A tryptophan on a helix of the target, with nonpolar side chains around it and an arginine one turn away, was the landmark of this binding site. The target was the polymerase beta nucleotidyltransferase domain-containing protein of a Thermoprotei archaeon, and the binder was a 72-residue minibinder. All structures and binding effects described here were computed, and none were measured.

Target sequence: MFREIGKAHYIPPEEKKKIVEKIRRVLSTEENIVFATIFGGFLENRAVHDIDIAVYLAKITDFLEDQLWAQKLSQKLSKTIKLPVDIIILNYAPLWLTYRALKNKIILVDKNPILRTQLYLTAIDNKTIATIHSTPHKKNPKHQSNSTHTA

Starting binder: MKLTKKEKEELRKAVEKFKELVFEGAGNDPNWSSDEEDKKNFKKYKAGKKKMRIFLRVIRLYEAKKKRSSSS

In silico complex, binder last:
């Protein structure tokens, strides 16, 4: 039992399956979505405040217009599934957020699996490059930049 | 009061500024590859997302008001 600003909702596993199916139906009519995933707390066995959905758009307009579109879609989904929905547009997201959205996920829409995989690999490559820069001895003596962060 | 083109543009600028502070600033951490930095970035994102949600609610209410006006 939590006392949070928004109410946390425990969702039984069978209801989670039904919710996923309903979301897939609504999203299947969206021509501009290349792929979409559920991530975050919905995947865990605990109560959640909302359902986090990541979408990647084939065409973007600008940040405001695309956020207004996402808000309308989140309202439609929330009305359908009776739970708050938060839509994250991956086209504007930093790579760390893209990594989180694609690492552990339920796939809702996947019209271009190659693109989805490329984005995930790009996020992984950025983590790997950062790790390599912090690895002494193998690449070159980069003792200066790494030691600045570790103090 | 109804939002003019100028007022809508000011809201657009505020949302874009907010994108910079929340999405791009958090994503520019040079050590985002560590678990500790991921947690920090996610907390910043969630806090900024709350604020952005408030802005988007205002815009949504404005659009609903315009829709009701035009239907009369």
């Amino acid at each position: 039992m939590f006392r949070e600003i928004g109410k946390a909702h425990y969702i039984p596993p069978e209801e989670k399956k039904k919710i996923v199916e309903k979301i897939r139906r609504v999203l299947s009519t969206e021509e501009n979505i290349v792929f979409a995933t559920i991530f975050g707390g919905f995947l865990e066995n605990r109560a959640v405040h909302d359902i986090d959905i990541a979408v990647y758009l084939a065409k973007i307009t600008d940040f405001l217009e695309d956020q207004l579109w996402a808000q309308k879609l989140s309202q439609k989904l929330s009305k359908t599934i009776k739970l708050p929905v938060d839509i994250i547009i991956l086209n504007y997201a930093p790579l760390w957020l893209t990594y989180r959205a694609l690492k552990n996920k339920i796939i809702l829409v996947d019209k271009n699996p190659i693109l989805r995989t490329q984005l995930y690999l790009t996020a992984i490559d950025n983590k790997t490059i950062a790790t390599i820069h912090s690895t002494p001895h193998k690449k070159n003596p980069k003792h200066q930049s790494n030691s600045t962060h570790t103090a | 009061m109804k939002l003019t083109k100028k007022e809508k543009e000011e809201l657009r600028k505020a949302v874009e500024k907010f994108k910079e502070l929340v999405f791009e600033g958090a994503g520019n951490d040079p050590n985002w590859s560590s678990d500790e930095e991921d947690k920090k970035n996610f907390k910043k994102y969630k806090a900024g997302k709350k604020k952005m949600r408030i802005f988007l609610r205002v815009i949504r209410l404005y659009e609903a008001k315009k829709k009701r006006s035009s239907s009369s």

The binder began with its first helix against target Phe63 and Leu64, a loop beside the landmark Trp96, and its second helix running past target Asp86 toward Leu68. Each design was built from, and compared with, the best so far, called the working design. Residues below are the binder's unless assigned to the target.

## Design 1

Phe42Trp enlarged a second-helix ring that lay against target Trp96 and Arg100. The predicted effect was positive, and the mutation was kept. Tryptophan retained both partners and also reached target Phe39, Asp52 and Leu97, probably filling space that phenylalanine had left open.

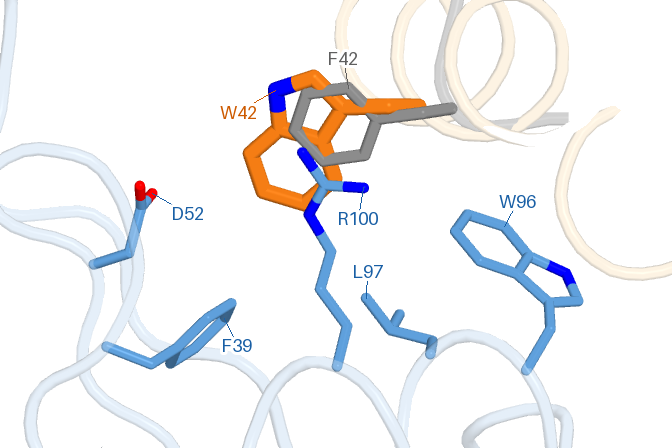
Phe42Trp beside target Phe39, Asp52, Trp96, Leu97 and Arg100, with the old side chain gray, the new one orange and target residues blue. Dashes in these pictures mark polar contacts in a single prediction; some don't hold up in repeat predictions, and the text doesn't count them.

## Design 2

Asp38Asn neutralized a second-helix residue that formed a salt bridge with target Arg100. Predicted binding was essentially unchanged, so the working design stood. Asparagine hydrogen-bonded to target Arg100 and the Trp96 backbone, but lost contacts at Pro30 and Trp32 may have offset this.

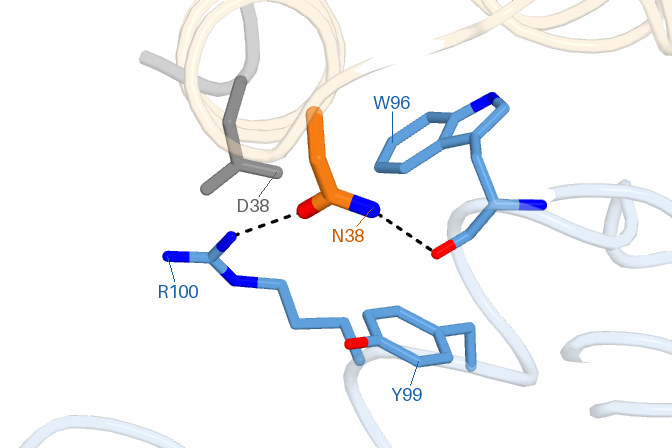
Asp38Asn with target Trp96, Tyr99 and Arg100.

## Design 3

Ala26Tyr/Arg60Gln changed a first-helix contact with target Pro94 and a second-helix contact with target Lys72 and Gln75. The pair was predicted to stabilize the complex and was carried forward. Tyr26 only grazed target Pro94 and Trp96, while Gln60 hydrogen-bonded to target Gln71 and Gln75. Removing a positive charge beside the lysine may have helped, though neither mutation was tested alone.

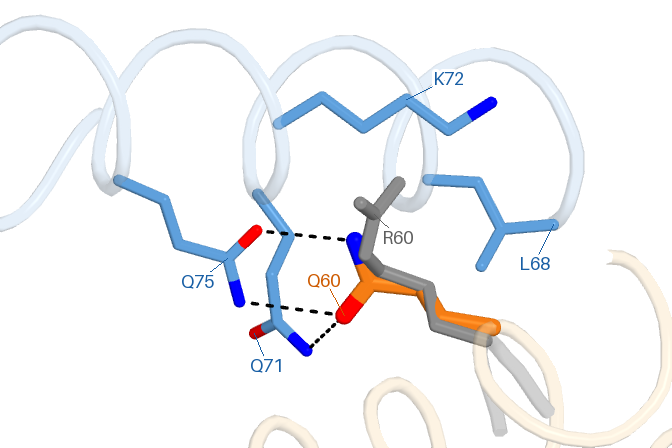
Arg60Gln with target Gln71, Lys72 and Gln75.

## Design 4

In Lys19Tyr/Arg57Ser/Ser69Ala, the lysine had rested on target Phe63, the arginine had brushed target Gln71, and the serine had no lasting contact. The predicted effect was neutral, and none was kept. Tyr19 added packing and a backbone hydrogen bond at target Tyr92, and Ser57 bonded to target Gln71. Packing lost elsewhere, including Trp42 against target Trp96, perhaps cancelled the gains.

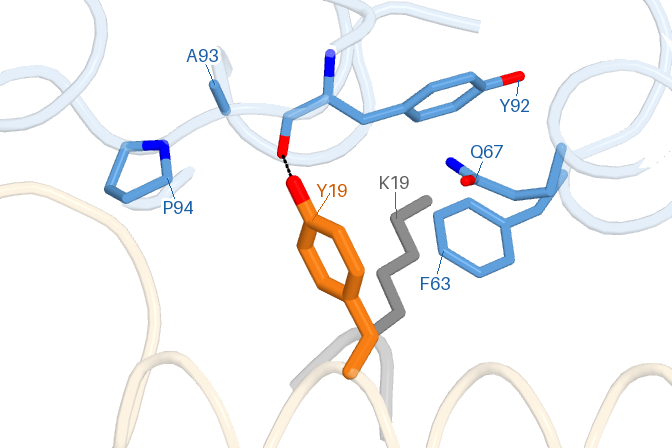
Lys19Tyr near target Phe63 and Tyr92, with the old binder overlaid on the new pose.

## Design 5

Gly25Phe/Lys44Asp/Tyr45Phe altered two residues without steady contacts and a tyrosine lying on target Ile88, Trp96 and Leu97. This combination was predicted to bind better and became the working design. Phe45 kept the same partners, so the hydroxyl seemed dispensable on this nonpolar patch. Phe25 skimmed target Pro94 and Asp44 touched nothing steadily. Tyr26 settled onto target Phe63 and Tyr92, so some of the benefit may have been indirect.

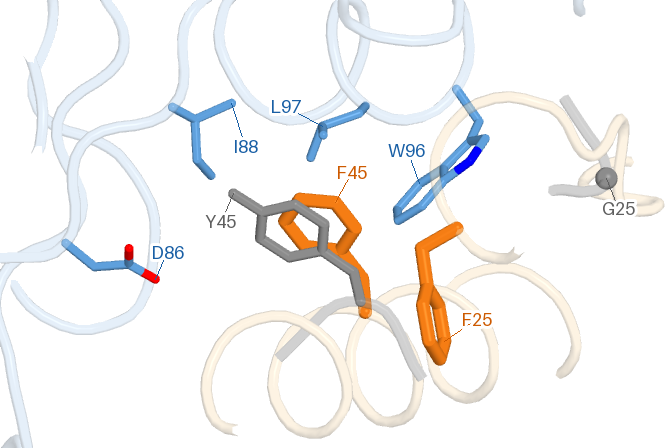
Tyr45Phe and Gly25Phe, shown with target Ile88, Trp96 and Leu97.

## Design 6

Tyr26Ile/Lys49Ile replaced a ring on target Phe63, Tyr92 and Ala93, and a lysine bonded to target Asp86 and the Ile87 backbone. The predicted effect was strongly negative, and both were dropped. The binder shifted, leaving Ile26 on target Trp96 and Ile49 without a steady partner. Isoleucine could supply neither the broad ring nor the charge, which likely mattered.

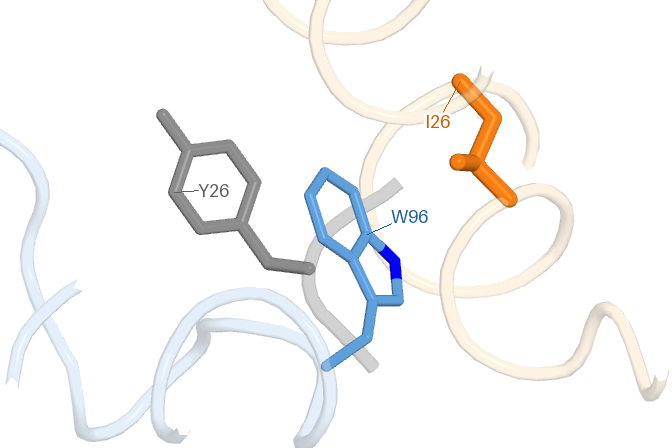
Tyr26Ile near target Trp96, with the old binder overlaid on the new pose.

## Design 7

Phe45Asn/Leu56Asn made two second-helix residues polar: one on target Ile88, Trp96 and Leu97, the other on target Gln67, Leu68 and Gln71. The design was predicted to bind far worse and was discarded. No reliable pose emerged, plausibly because small amides could not cover these nonpolar surfaces.

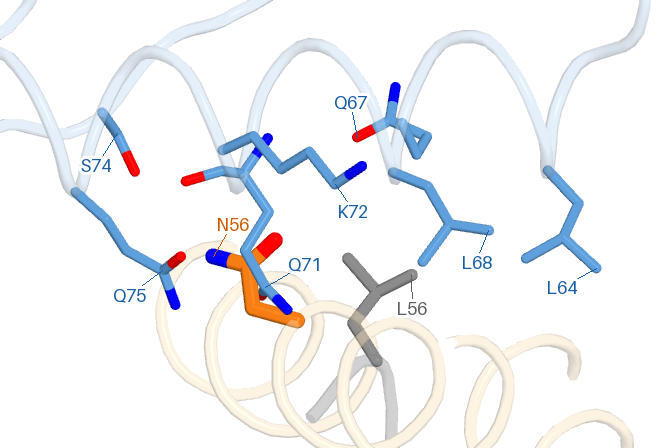
Leu56Asn overlaid on the earlier pose, near target Gln67, Leu68 and Gln71.

## Design 8

Asn31Asp/Arg53Phe changed a loop residue hydrogen-bonded to target Ser134 and an arginine paired with target Asp86. Together they were predicted to destabilize the complex severely and were not kept. The binder's placement was uncertain. Loss of the salt bridge was a likely cause, though the new loop charge could have contributed.

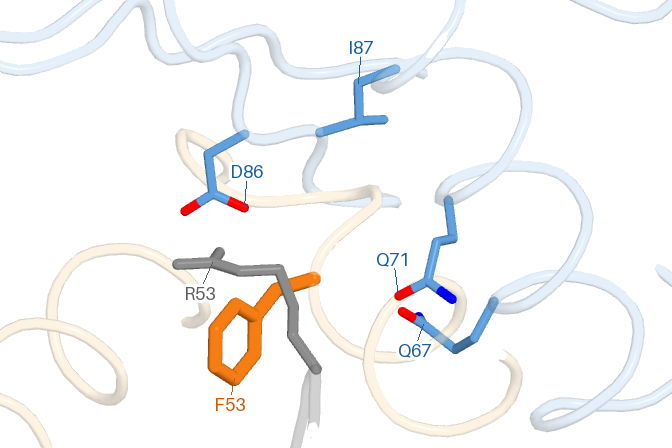
Arg53Phe overlaid on the earlier pose, near target Gln71 and Asp86.

## Design 9

Asn41Ile put a branched, nonpolar side chain where asparagine had leaned on target Trp96. The predicted effect was sharply negative, so Asn41 stayed. The complex could not be modelled with confidence, and the old contact alone did not explain so large a loss.

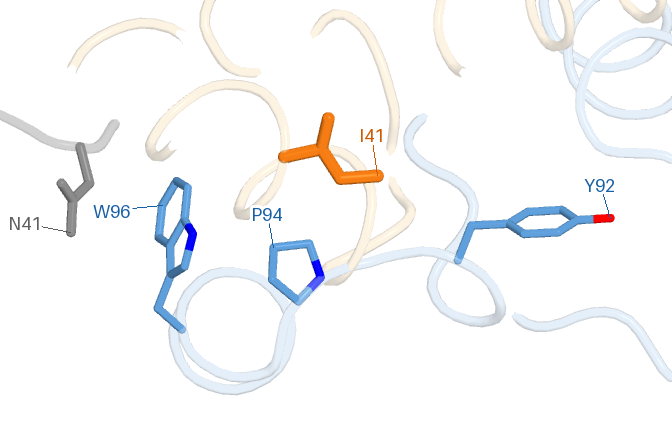
Asn41Ile overlaid on the earlier pose, near target Pro94 and Trp96.

## Design 10

Phe18Asn/Arg53Ser shortened a first-helix residue covering target Phe63, Leu64 and Gln67, along with the arginine at target Asp86. Predicted to bind much worse, the design was set aside. It had no dependable pose, perhaps because a nonpolar contact and a charge pair were removed at once.

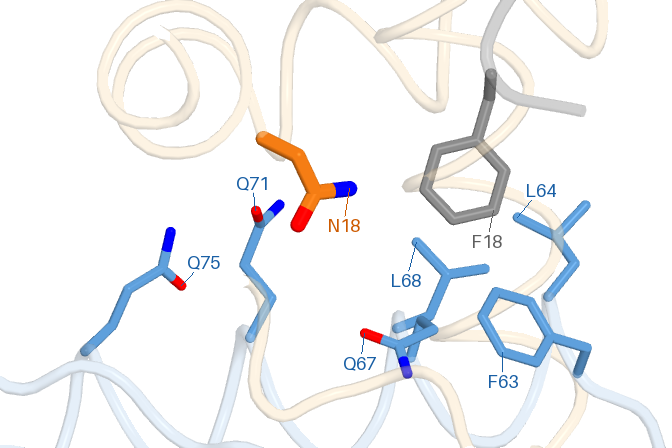
Phe18Asn overlaid on the earlier pose, near target Phe63, Leu64 and Gln67.

## Design 11

Lys50Pro changed a second-helix residue with no steady target contact. It was predicted to destabilize the complex greatly and was rejected. No convincing pose was found. Proline lacks the backbone NH that a helix needs, so it probably distorted the helix carrying Lys49 and Arg53.

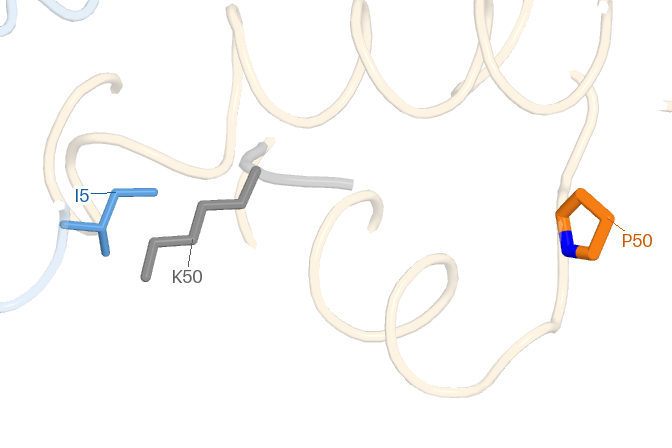
Lys50Pro overlaid on the earlier pose, with target Ile5.

## Design 12

Lys19Tyr/Asp38Asn combined two earlier mutations. Lys19 now had no steady partner, while Asp38 still paired with target Arg100. The predicted effect was positive, and both entered the working design. Tyr19 packed against target Leu64 and hydrogen-bonded to its backbone, and Asn38 again bonded to target Trp96 and Arg100. Both had appeared in neutral designs, so their value apparently depended on the surrounding residues.

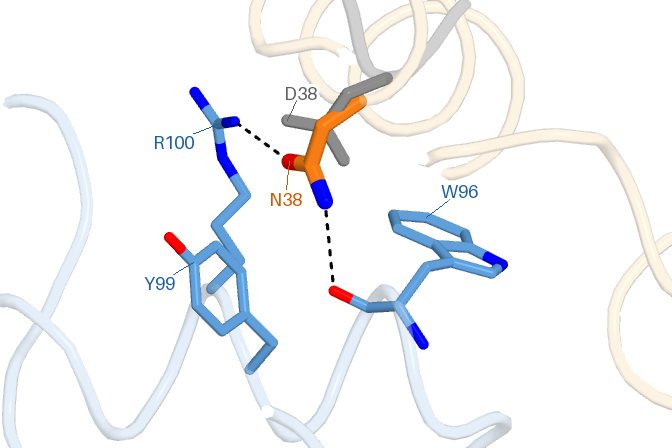
Asp38Asn alongside target Trp96, Tyr99 and Arg100.

## Design 13

Arg53Asn/Leu56Glu replaced the arginine holding target Asp86 and the Val85 backbone, and the leucine on target Gln67, Leu68 and Gln71. The design was predicted to bind far worse and was dropped. Its pose was unresolved. Asparagine could not form the salt bridge, and glutamate probably suited the neighboring target leucine poorly.

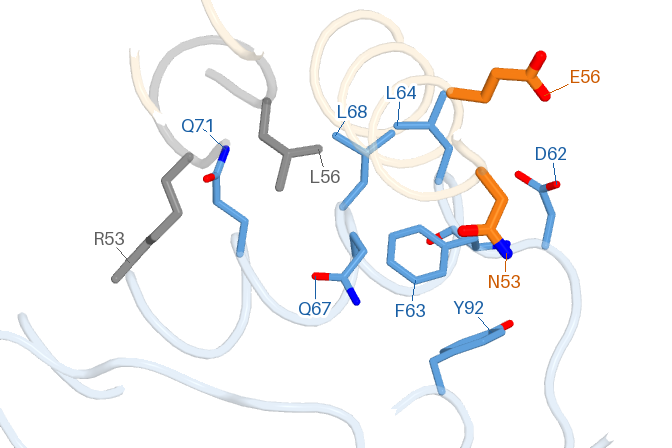
Leu56Glu and Arg53Asn overlaid on the earlier pose, shown with target Gln67, Leu68 and Gln71.

## Design 14

Trp42Tyr/Lys46Asn changed the large ring beside target Trp96 and a lysine bridging target Asp50, Asp52 and Asp86. A large negative effect was predicted, and neither was kept. With no trustworthy pose, the cause could only be inferred: a smaller ring, an acidic cluster deprived of its lysine, or both.

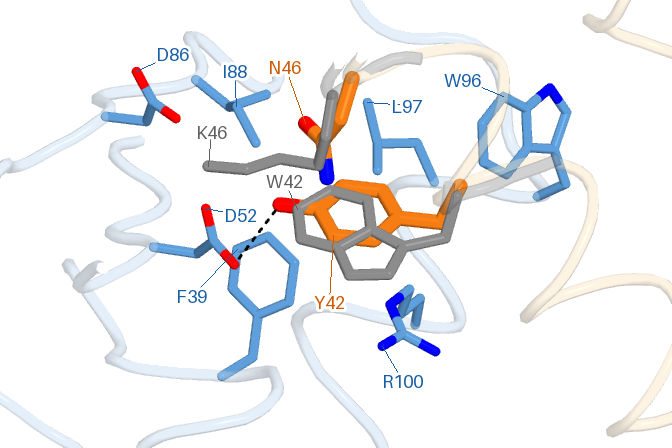
Trp42Tyr and Lys46Asn with target Phe39, Asp52, Asp86 and Trp96.

## Design 15

Phe18Ile/Asn31Ile/Asn38Tyr altered the ring on target Phe63 and Leu64, a loop residue now without steady contacts, and the amide bonded to target Trp96 and Arg100. The trio was predicted to destabilize the complex markedly and was discarded. The binder moved, and neither isoleucine held a partner. Tyr38 packed on target Trp96, Tyr99 and Arg100, which apparently could not make up for the lost hydrogen bonds and first-helix packing.

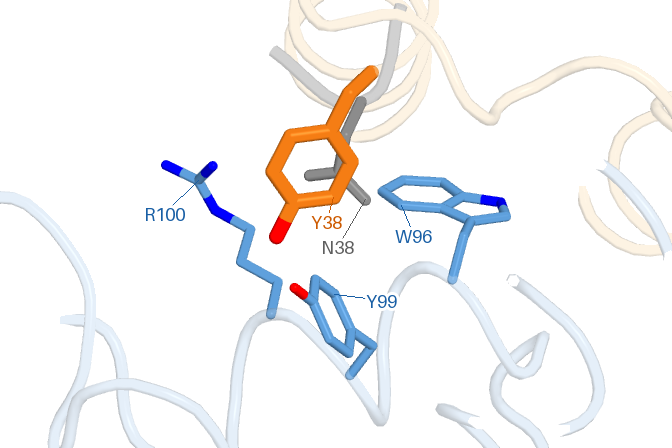
Asn38Tyr with target Trp96, Tyr99 and Arg100.

## Design 16

Tyr26Asn/Trp32Phe shrank the ring on target Phe63 and Tyr92, and a loop tryptophan nestled among target Leu95, Trp96, Tyr99, Ala123, Asn126 and Lys127. The predicted effect was heavily negative, leaving the working design in place. In a shifted pose, Asn26 had no steady contact, and Phe32 lost target Ala123 and a hydrogen bond to Asn126. As in design 6, removing Tyr26 coincided with Phe18 losing contacts, suggesting that it steadied the first helix.

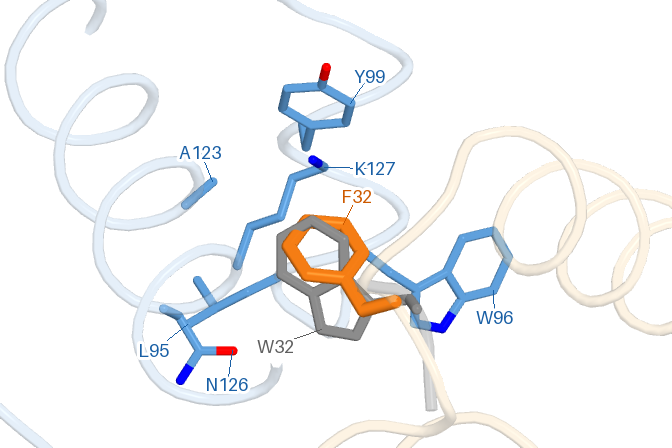
Trp32Phe with target Leu95, Trp96, Tyr99, Ala123, Asn126 and Lys127.

## Design 17

Val22His/Lys49Arg/Arg53Lys changed a valine on target Phe63 and swapped two basic residues facing target Asp86. The design was predicted to bind worse and was not adopted. His22 stayed on target Phe63, both salt bridges survived, and Arg49 added a hydrogen bond to target Gln67. Lys53 lacked the bond to the target Val85 backbone, so charge alone may not have sufficed.

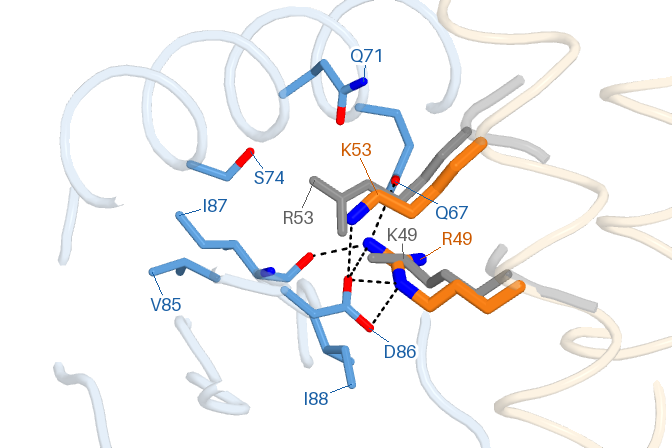
Lys49Arg and Arg53Lys with target Gln67, Val85, Asp86 and Ile87.

## Design 18

Asp29Gln/Ile59Phe replaced a loop residue without steady contacts and an isoleucine on target Leu64 and Leu68. The pair was predicted to destabilize the complex and was left out. Gln29 made only glancing contacts around target Trp96, and Phe59 found no new partners. Tyr19 lost its packing on target Leu64, possibly crowded by the added ring.

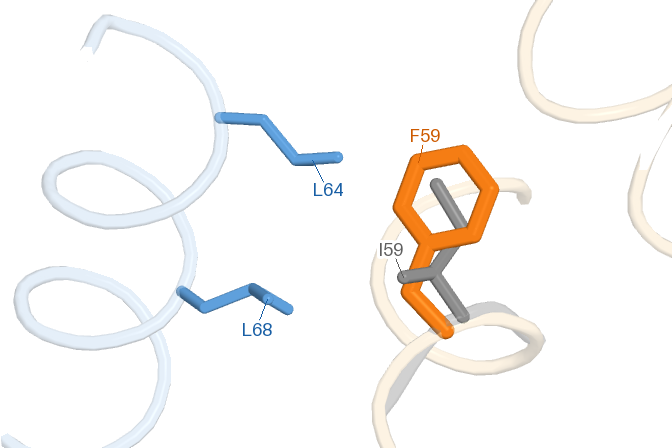
Ile59Phe with target Leu64 and Leu68.

## Design 19

Lys49Leu removed the charge from a residue that lay along target Ile88 and bonded to target Asp86 and the Ile87 backbone. The predicted effect was strongly negative, and lysine was retained. Leucine kept only the packing on target Ile88. This single mutation suggested that the charged tip was crucial, consistent with design 6.

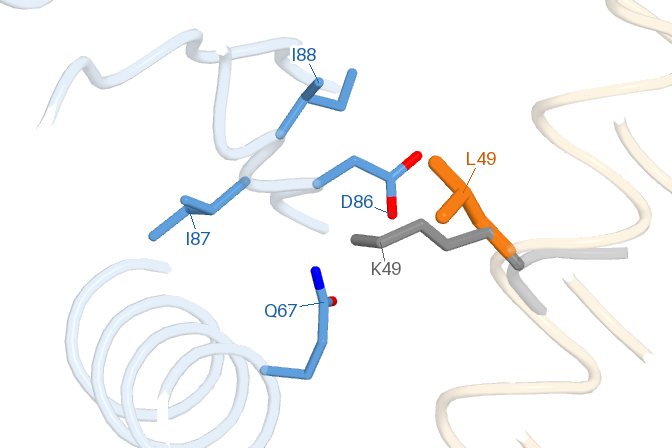
Lys49Leu with target Asp86, Ile87 and Ile88.

## What the predictions favored

Design 12 was the best overall, with a confidently modelled interface, and was predicted to bind far better than the start. It carried Lys19Tyr/Gly25Phe/Ala26Tyr/Asp38Asn/Phe42Trp/Lys44Asp/Tyr45Phe/Arg60Gln.

Final binder: MKLTKKEKEELRKAVEKFYELVFEFYGNDPNWSSDEENKKNWKDFKAGKKKMRIFLRVIQLYEAKKKRSSSS

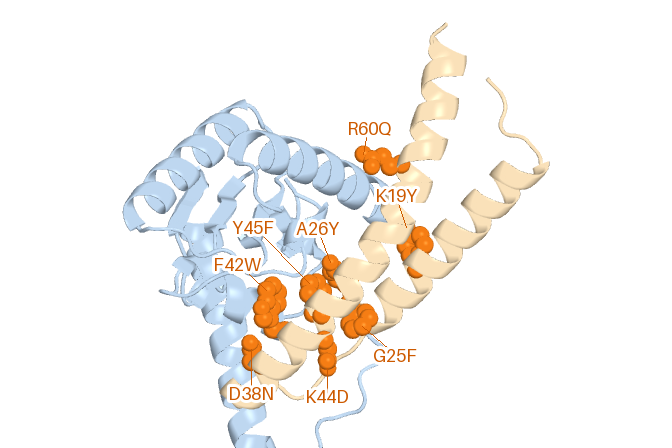
The final complex, with the target pale blue, the binder pale orange and side chains differing from the start as orange spheres.

Around target Trp96, the predictions favored large aromatics at binder positions 32, 42 and 45, with asparagines at 38 and 41. The target's acidic patch around Asp86 favored Lys46, Lys49 and Arg53, the last two also bonding to its backbone. The surface around target Phe63, Leu64 and Leu68 suited rings at 18, 19 and 26 and aliphatic side chains at 22, 56 and 59, with Gln60 meeting the target glutamines nearby.

Single mutations gave the clearest evidence, for Trp42, Asn41 and Lys49 and against proline within the second helix. The other preferences rested on combined mutations and modelled contacts. They argued against shrinking the interface rings, making nonpolar contacts polar, or removing the positive charges that faced target Asp86.